Designing a minibinder against TsaE

The surface that the binder covers on TsaE, a tRNA threonylcarbamoyladenosine biosynthesis protein from the Patescibacteria group, consists of a strand, nearby loops and a helical patch rich in glutamate. All structures and outcomes here are computed, with binding judged from predicted complexes rather than measured.

The target sequence is: MQKVPREGLPGFVRGVLGTLPAKNTGATFVALSGELGAGKTTFVQTLAKELGVKEIVQSPTYVLMKRYDISYRQFRALIHIDLYRLEKPEELVALQLDTVLNDPHNLICIEWPERAGPPAGGLLPKPDLTIKFSSDGADEGERYIEAV

The 93-residue binder starts as: QVINIRYRLNEDGSIRLLRRSKEPPKGVVVRVSSRPIPANPNRAVVTVEMYVNGKLKESNTGLIPKSDPDFKVRLVRLPDGTWSVYLERPDEQ

Backbone model:
Amino acid sequence: MQKVPREGLPGFVRGVLGTLPAKNTGATFVALSGELGAGKTTFVQTLAKELGVKEIVQSPTYVLMKRYDISYRQFRALIHIDLYRLEKPEELVALQLDTVLNDPHNLICIEWPERAGPPAGGLLPKPDLTIKFSSDGADEGERYIEAV
Amino acid sequence: QVINIRYRLNEDGSIRLLRRSKEPPKGVVVRVSSRPIPANPNRAVVTVEMYVNGKLKESNTGLIPKSDPDFKVRLVRLPDGTWSVYLERPDEQ
């Protein structure tokens, strides 16, 4: 894992954006994994800002999915999904994610992807990129982050 | 520059407008819809979409429990003059 101070996060985010695949089919899916408070939402806030989103990105009480209008390479939507409040993986069926996941103009960031169940028989495809976050042993204003 | 719109998710899945603090500005349209969750019938999917001049600008989707069926849509005018939409609990600020 790489230690990333808060002021270094925009540069880290720009690096991630540069590594995303140029897909002809299917959305680009970035999985965000780590404990509560480990920096996942801050990463999405920074990513959204780098993509020109002017809204304040917040950890929602009710909101599982929010779509933002963007223009970056093939991407025309940033879709932020947070599965923290998912009670059963099967609830995802009602979100009708097939359309979202099949659109190559969508950049999708999912927090708490493990709430969707195990990989075998799970409701999410394999991510194009997984980013792992940890605050264990980090000083205030720093996080350990690893893109795999 | 805040507009609060309060809704109720009925048992049959329909959505009732309860009240709004004022009308959305010209060209800003909020659409609210629901879908059932067969795997968990005690909750429903609620989607809030904001259109500006006919173009979808934002969409929020949440899981609303039928035991606490009231929810709030908050429209906020940002400093740059654009609008944003939030789906919130009715007792949130």

Each round edits the best design so far, called the parent, and is compared with it.

Should we expect leucine in place of the binder's Gly62 to leave binding intact, or change it? Predicted binding stays about the same, and the parent is kept. Glycine, on the strand that pairs with the target, only grazes target Tyr62, Val63 and Leu64. Leucine packs against Tyr62 and Val63, but binder Asn60 loses its contact with Val63, which may offset the gain.

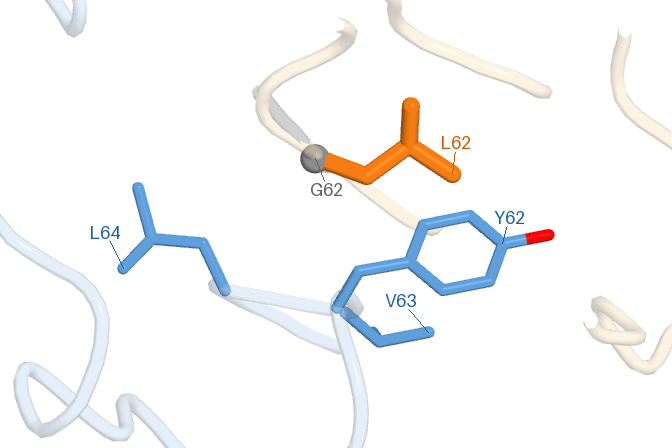
Leucine in place of binder Gly62 near target Tyr62, Val63 and Leu64, with the old side chain gray, the new one orange and target residues blue. The close-ups each come from a single predicted structure, whose polar contacts are dashed; the text counts only contacts that most of the models share.

Could lysine in place of the binder's Ile37, with phenylalanine in place of Arg43, give a tighter hold? No, the predicted hold is looser, and both edits are dropped. Lysine forms a salt bridge with target Glu91 but gives up isoleucine's contact with Ala94. Phenylalanine makes no lasting contact, whereas arginine bridges to target Glu87 and Glu91 and hydrogen-bonds to the backbone of Arg85. Removing that positive charge from an acidic patch is a likely cost, though neither edit is tested alone.

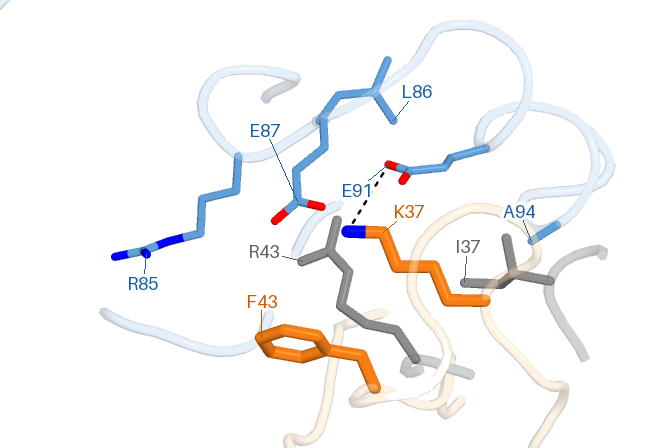
Lysine in place of binder Ile37 and phenylalanine in place of Arg43, near target Arg85, Glu87, Glu91 and Ala94.

With lysine in place of Arg35 and phenylalanine in place of Ile37, does the binder gain or lose affinity? It loses a great deal of predicted affinity, so the parent stands. Arg35 hydrogen-bonds to the backbone of target Ala94 and rests against Gln96, while the shorter lysine merely brushes Gln96. Phenylalanine touches target Glu91 and Ala94 as isoleucine does, yet binder Ala39 and Arg43 lose hydrogen bonds to the target backbone. The pair may unsettle this whole region.

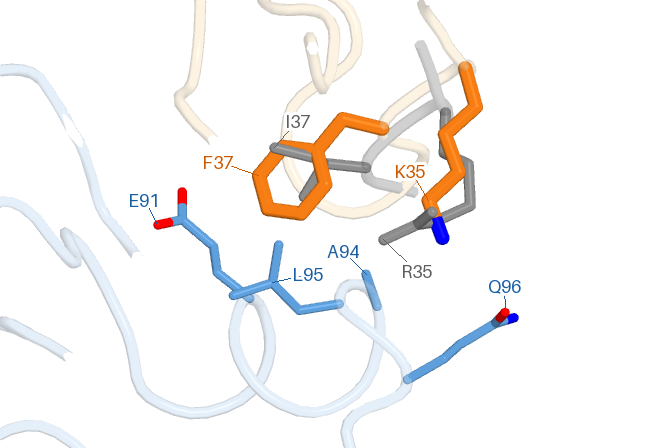
Lysine in place of binder Arg35 and phenylalanine in place of Ile37, near target Glu91, Ala94 and Gln96.

Would valine in place of the binder's Asn60, with leucine in place of Ile64, change binding? Yes, the prediction improves, and this design becomes the parent. The partners stay the same: target Val63 and Lys66 for position 60, and Tyr62 for position 64. Elsewhere, binder Leu63 reaches target Glu91, and binder Tyr86 hydrogen-bonds to the backbone of target Ile56. Valine favors strands and may steady this one, but the credit belongs to the pair.

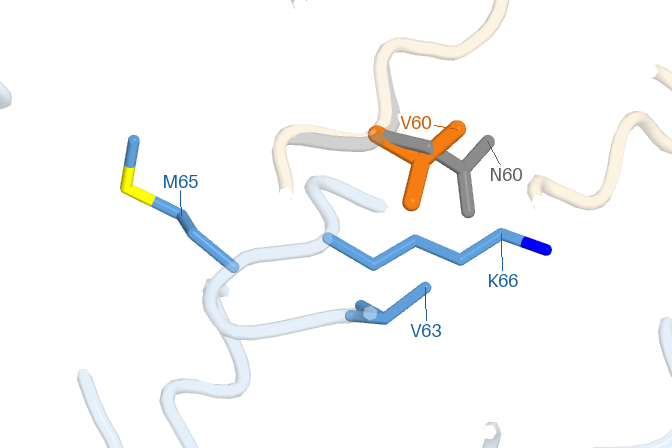
Valine in place of binder Asn60, near target Val63, Met65 and Lys66.

Might glutamine in place of Leu64, with leucine in place of Arg74, tighten the binder's grip? No, the modelled grip weakens, and neither edit is kept. Leu64 lies against the ring of target Tyr62, a contact that the polar glutamine fails to hold. Position 74 has no stable contact with either side chain, so suspicion falls on the glutamine, although an effect on the binder's fold remains possible.

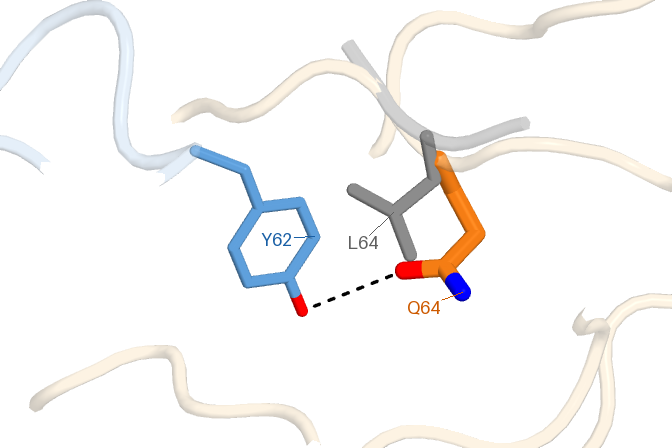
Glutamine in place of binder Leu64, near target Tyr62.

Is affinity gained or lost with serine in place of the binder's Glu92? Neither, by prediction, and the parent remains. Glutamate hydrogen-bonds from a loop to target Thr61, and the shorter serine loses that contact. The bond apparently adds little, perhaps because water can satisfy the same groups.

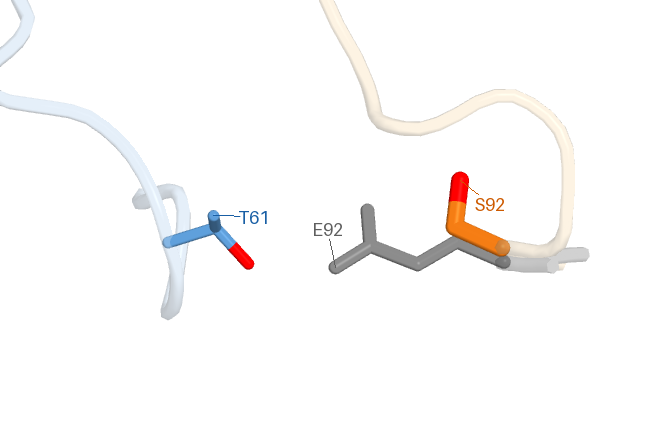
Serine in place of binder Glu92, near target Thr61.

Does binding stay intact with tryptophan in place of both Ala39 and Tyr86 in the binder? No, it is predicted to worsen, and the pair is discarded. Trp39 touches target Glu90 and Val93 but lacks alanine's backbone hydrogen bond to Lys88, and neighboring binder Asn40 loses its bond to target Glu87. Trp86 spreads over target Gln58, Pro60 and Lys66, giving up tyrosine's bond to the Ile56 backbone. The added bulk seems not to repay the lost polar contacts.

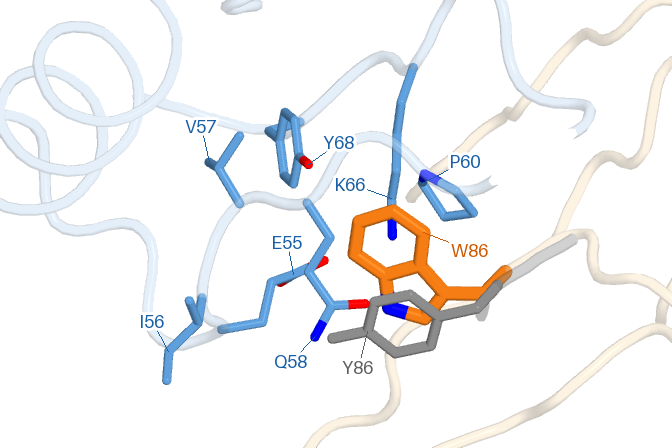
Tryptophan in place of binder Tyr86, near target Ile56, Gln58, Pro60 and Lys66.

Could arginine in place of the binder's Val60, with aspartate in place of Tyr86, strengthen its hold? No, the computed hold stays similar, and the parent is unchanged. Arginine trades contact with target Val63 for Tyr68 and a hydrogen bond to the Arg67 backbone, but sits near the like-charged Lys66. Aspartate leaves target Ile56 and Gln58 to form a salt bridge with Lys66, while binder Glu58 loses its own bridge to that lysine. Gains and losses appear to cancel.

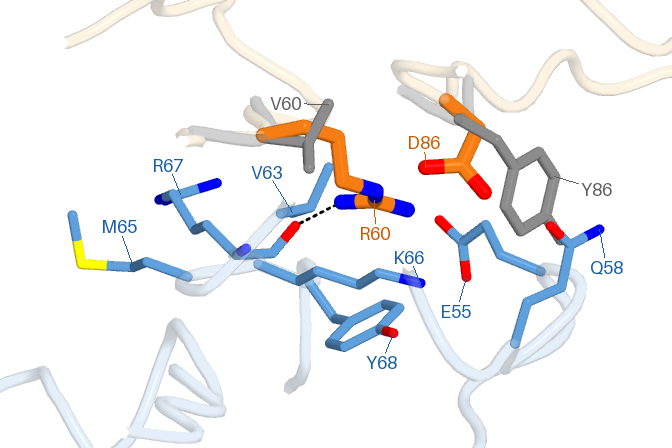
Arginine in place of binder Val60 and aspartate in place of Tyr86, near target Gln58, Val63, Lys66, Arg67 and Tyr68.

What happens to affinity with glutamate in place of the binder's Leu87? Predicted affinity falls, so leucine stays. Leucine packs against target Tyr62, whereas glutamate only skims Val63, and binder Leu64 loses Tyr62 as well. A charge probably disrupts the nonpolar cluster around this ring.

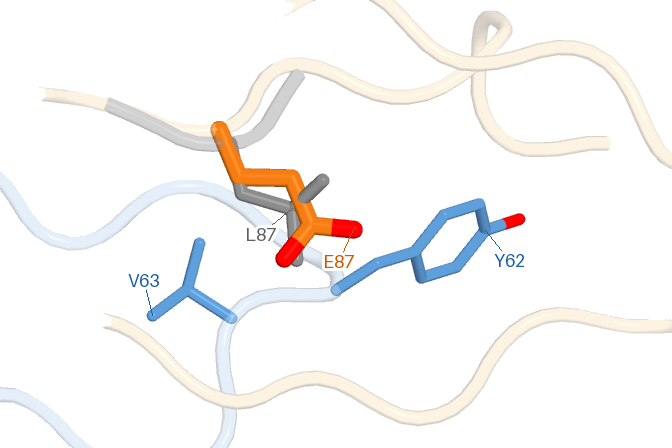
Glutamate in place of binder Leu87, near target Tyr62 and Val63.

Should tyrosine in place of the binder's Ser59, with methionine in place of Asp80, alter binding? The prediction hardly moves, and neither is adopted. Tyrosine keeps serine's backbone pairing with target Arg67 and adds packing against Met65 and Arg67. Asp80 scarcely reaches target Lys54, and methionine finds no regular partner. At position 59, the backbone bond may matter more than the side chain.

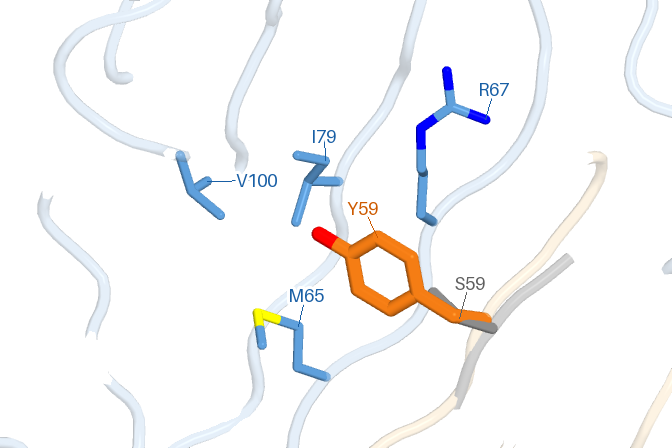
Tyrosine in place of binder Ser59, near target Met65 and Arg67.

Can asparagine in place of Ile37, with arginine in place of Lys55, give the binder a firmer hold? Yes, the predicted hold is tighter, and both edits pass into the new parent. Asparagine keeps isoleucine's contact with target Ala94 and hydrogen-bonds to Glu91, offering its carboxylate a polar partner. Lys55 has no persistent contact in the outgoing parent, but arginine forms a salt bridge with target Asp69, and binder Lys57 gains backbone pairing with that residue. Either edit could contribute.

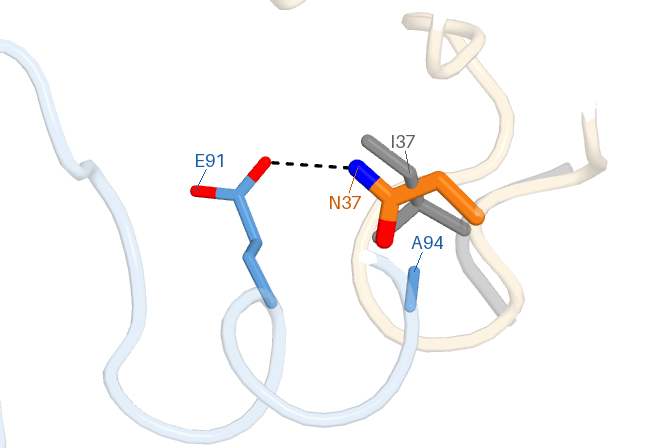
Asparagine in place of binder Ile37, near target Glu91 and Ala94.

Does leucine in place of the binder's Tyr86 raise or lower affinity? It raises predicted affinity, making this design the parent. By now the tyrosine has lost its bond to target Ile56 and just grazes Lys66. Leucine packs against Ile56 and Gln58, binder Val76 and Leu78 also close on Ile56, and binder Leu87 gains a backbone hydrogen bond to Gln58. A compact nonpolar side chain seems to let the two surfaces settle together.

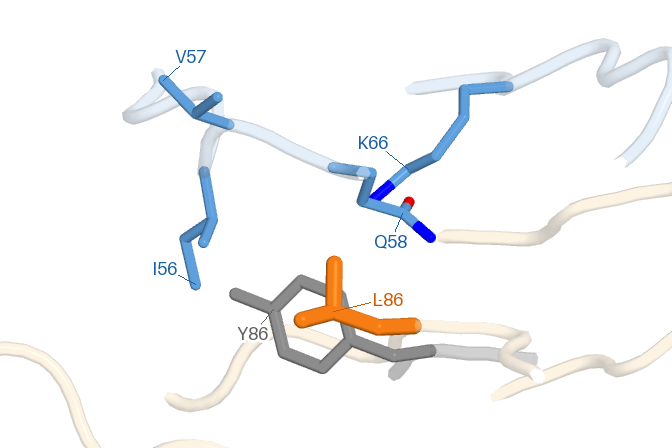
Leucine in place of binder Tyr86, near target Ile56, Gln58 and Lys66.

Will methionine in place of the binder's Leu64 preserve binding or change it? Modelled binding is essentially preserved, and the parent stays. Both side chains rest on target Tyr62. Together with the glutamine round, this suggests that nonpolar character matters here more than exact shape.

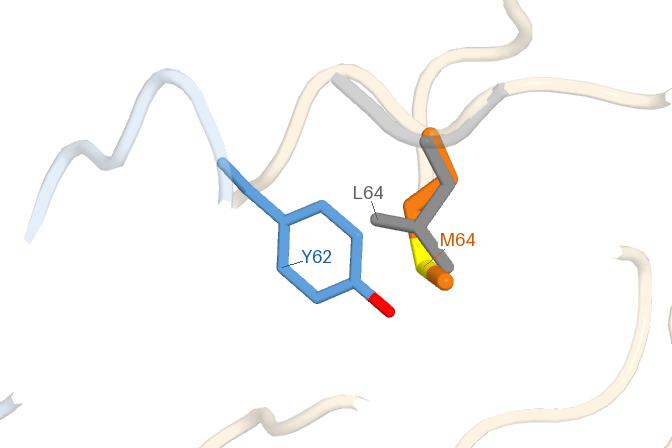
Methionine in place of binder Leu64, near target Tyr62.

Could tyrosine in place of the binder's Thr61, with lysine in place of Gly62, tighten the hold? No, the predicted hold is far looser, and both are set aside. Tyrosine keeps threonine's backbone pairing and packing with target Met65. Lysine reaches much further than glycine, touching target Gln58 and Leu64 and hydrogen-bonding to target Thr61. However, binder Lys57 loses its pairing with target Asp69, binder Leu63 leaves target Leu95, and binder Glu58 nears the like-charged target Glu55. The strand may be displaced, but the contacts do not fully explain so large a drop.

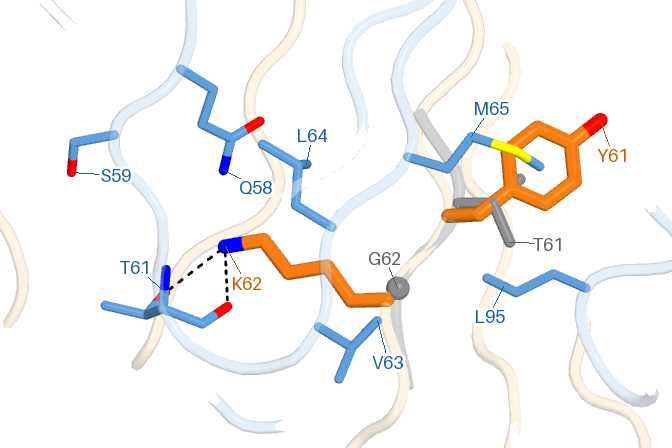
Tyrosine in place of binder Thr61 and lysine in place of Gly62, near target Gln58, Thr61, Leu64 and Met65.

Is there affinity to gain or lose with isoleucine in place of the binder's Asn37? Predicted affinity is lost, so asparagine remains. Isoleucine packs against target Glu91 and Ala94 but cannot supply the hydrogen bond to Glu91. Binder Arg35 and Val45 gain contacts nearby, while binder Arg55 loses its bridge to target Asp69. This lone reversal shows that asparagine helps the prediction in this parent, plausibly through its polar bond.

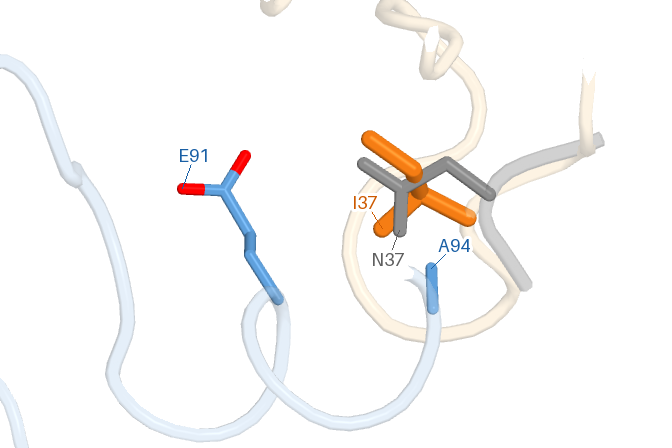
Isoleucine in place of binder Asn37, near target Glu91 and Ala94.

The best design overall carries Asn37, Arg55, Val60, Leu64 and Leu86. It is predicted to bind far better than the start, with a confidently modelled interface.

Its sequence is: QVINIRYRLNEDGSIRLLRRSKEPPKGVVVRVSSRPNPANPNRAVVTVEMYVNGRLKESVTGLLPKSDPDFKVRLVRLPDGTWSVLLERPDEQ

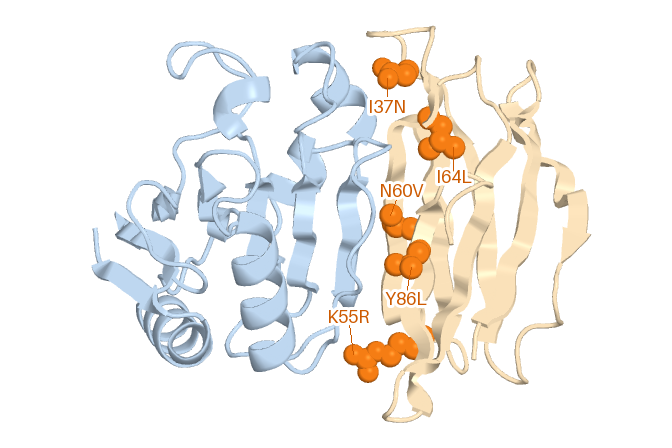
The whole final complex, with the target pale blue, the binder pale orange and side chains that differ from the start as orange spheres.

The predictions favor a binder whose residues 57, 59, 61 and 63 pair through their backbones with the target stretch from Val63 to Asp69. Binder Val60 packs along it, and Arg55 and Glu58 meet the opposite charges of target Asp69 and Lys66. Around target Glu87, Glu91 and Ala94, they favor hydrogen-bond donors and positive charge, supplied by binder Arg35, Asn37, Asn40 and Arg43. Nonpolar side chains suit binder positions 64 and 87 against target Tyr62, and leucine suits position 86 against target Ile56 and Gln58.

They disfavor glutamate at binder position 87 and a return to isoleucine at 37. On the weaker evidence of paired edits, they also argue against replacing Arg35 or Arg43, putting a polar residue at 64, using tryptophans at 39 and 86, or enlarging 61 and 62 together. Extra contact alone does not reliably improve predicted binding to this target.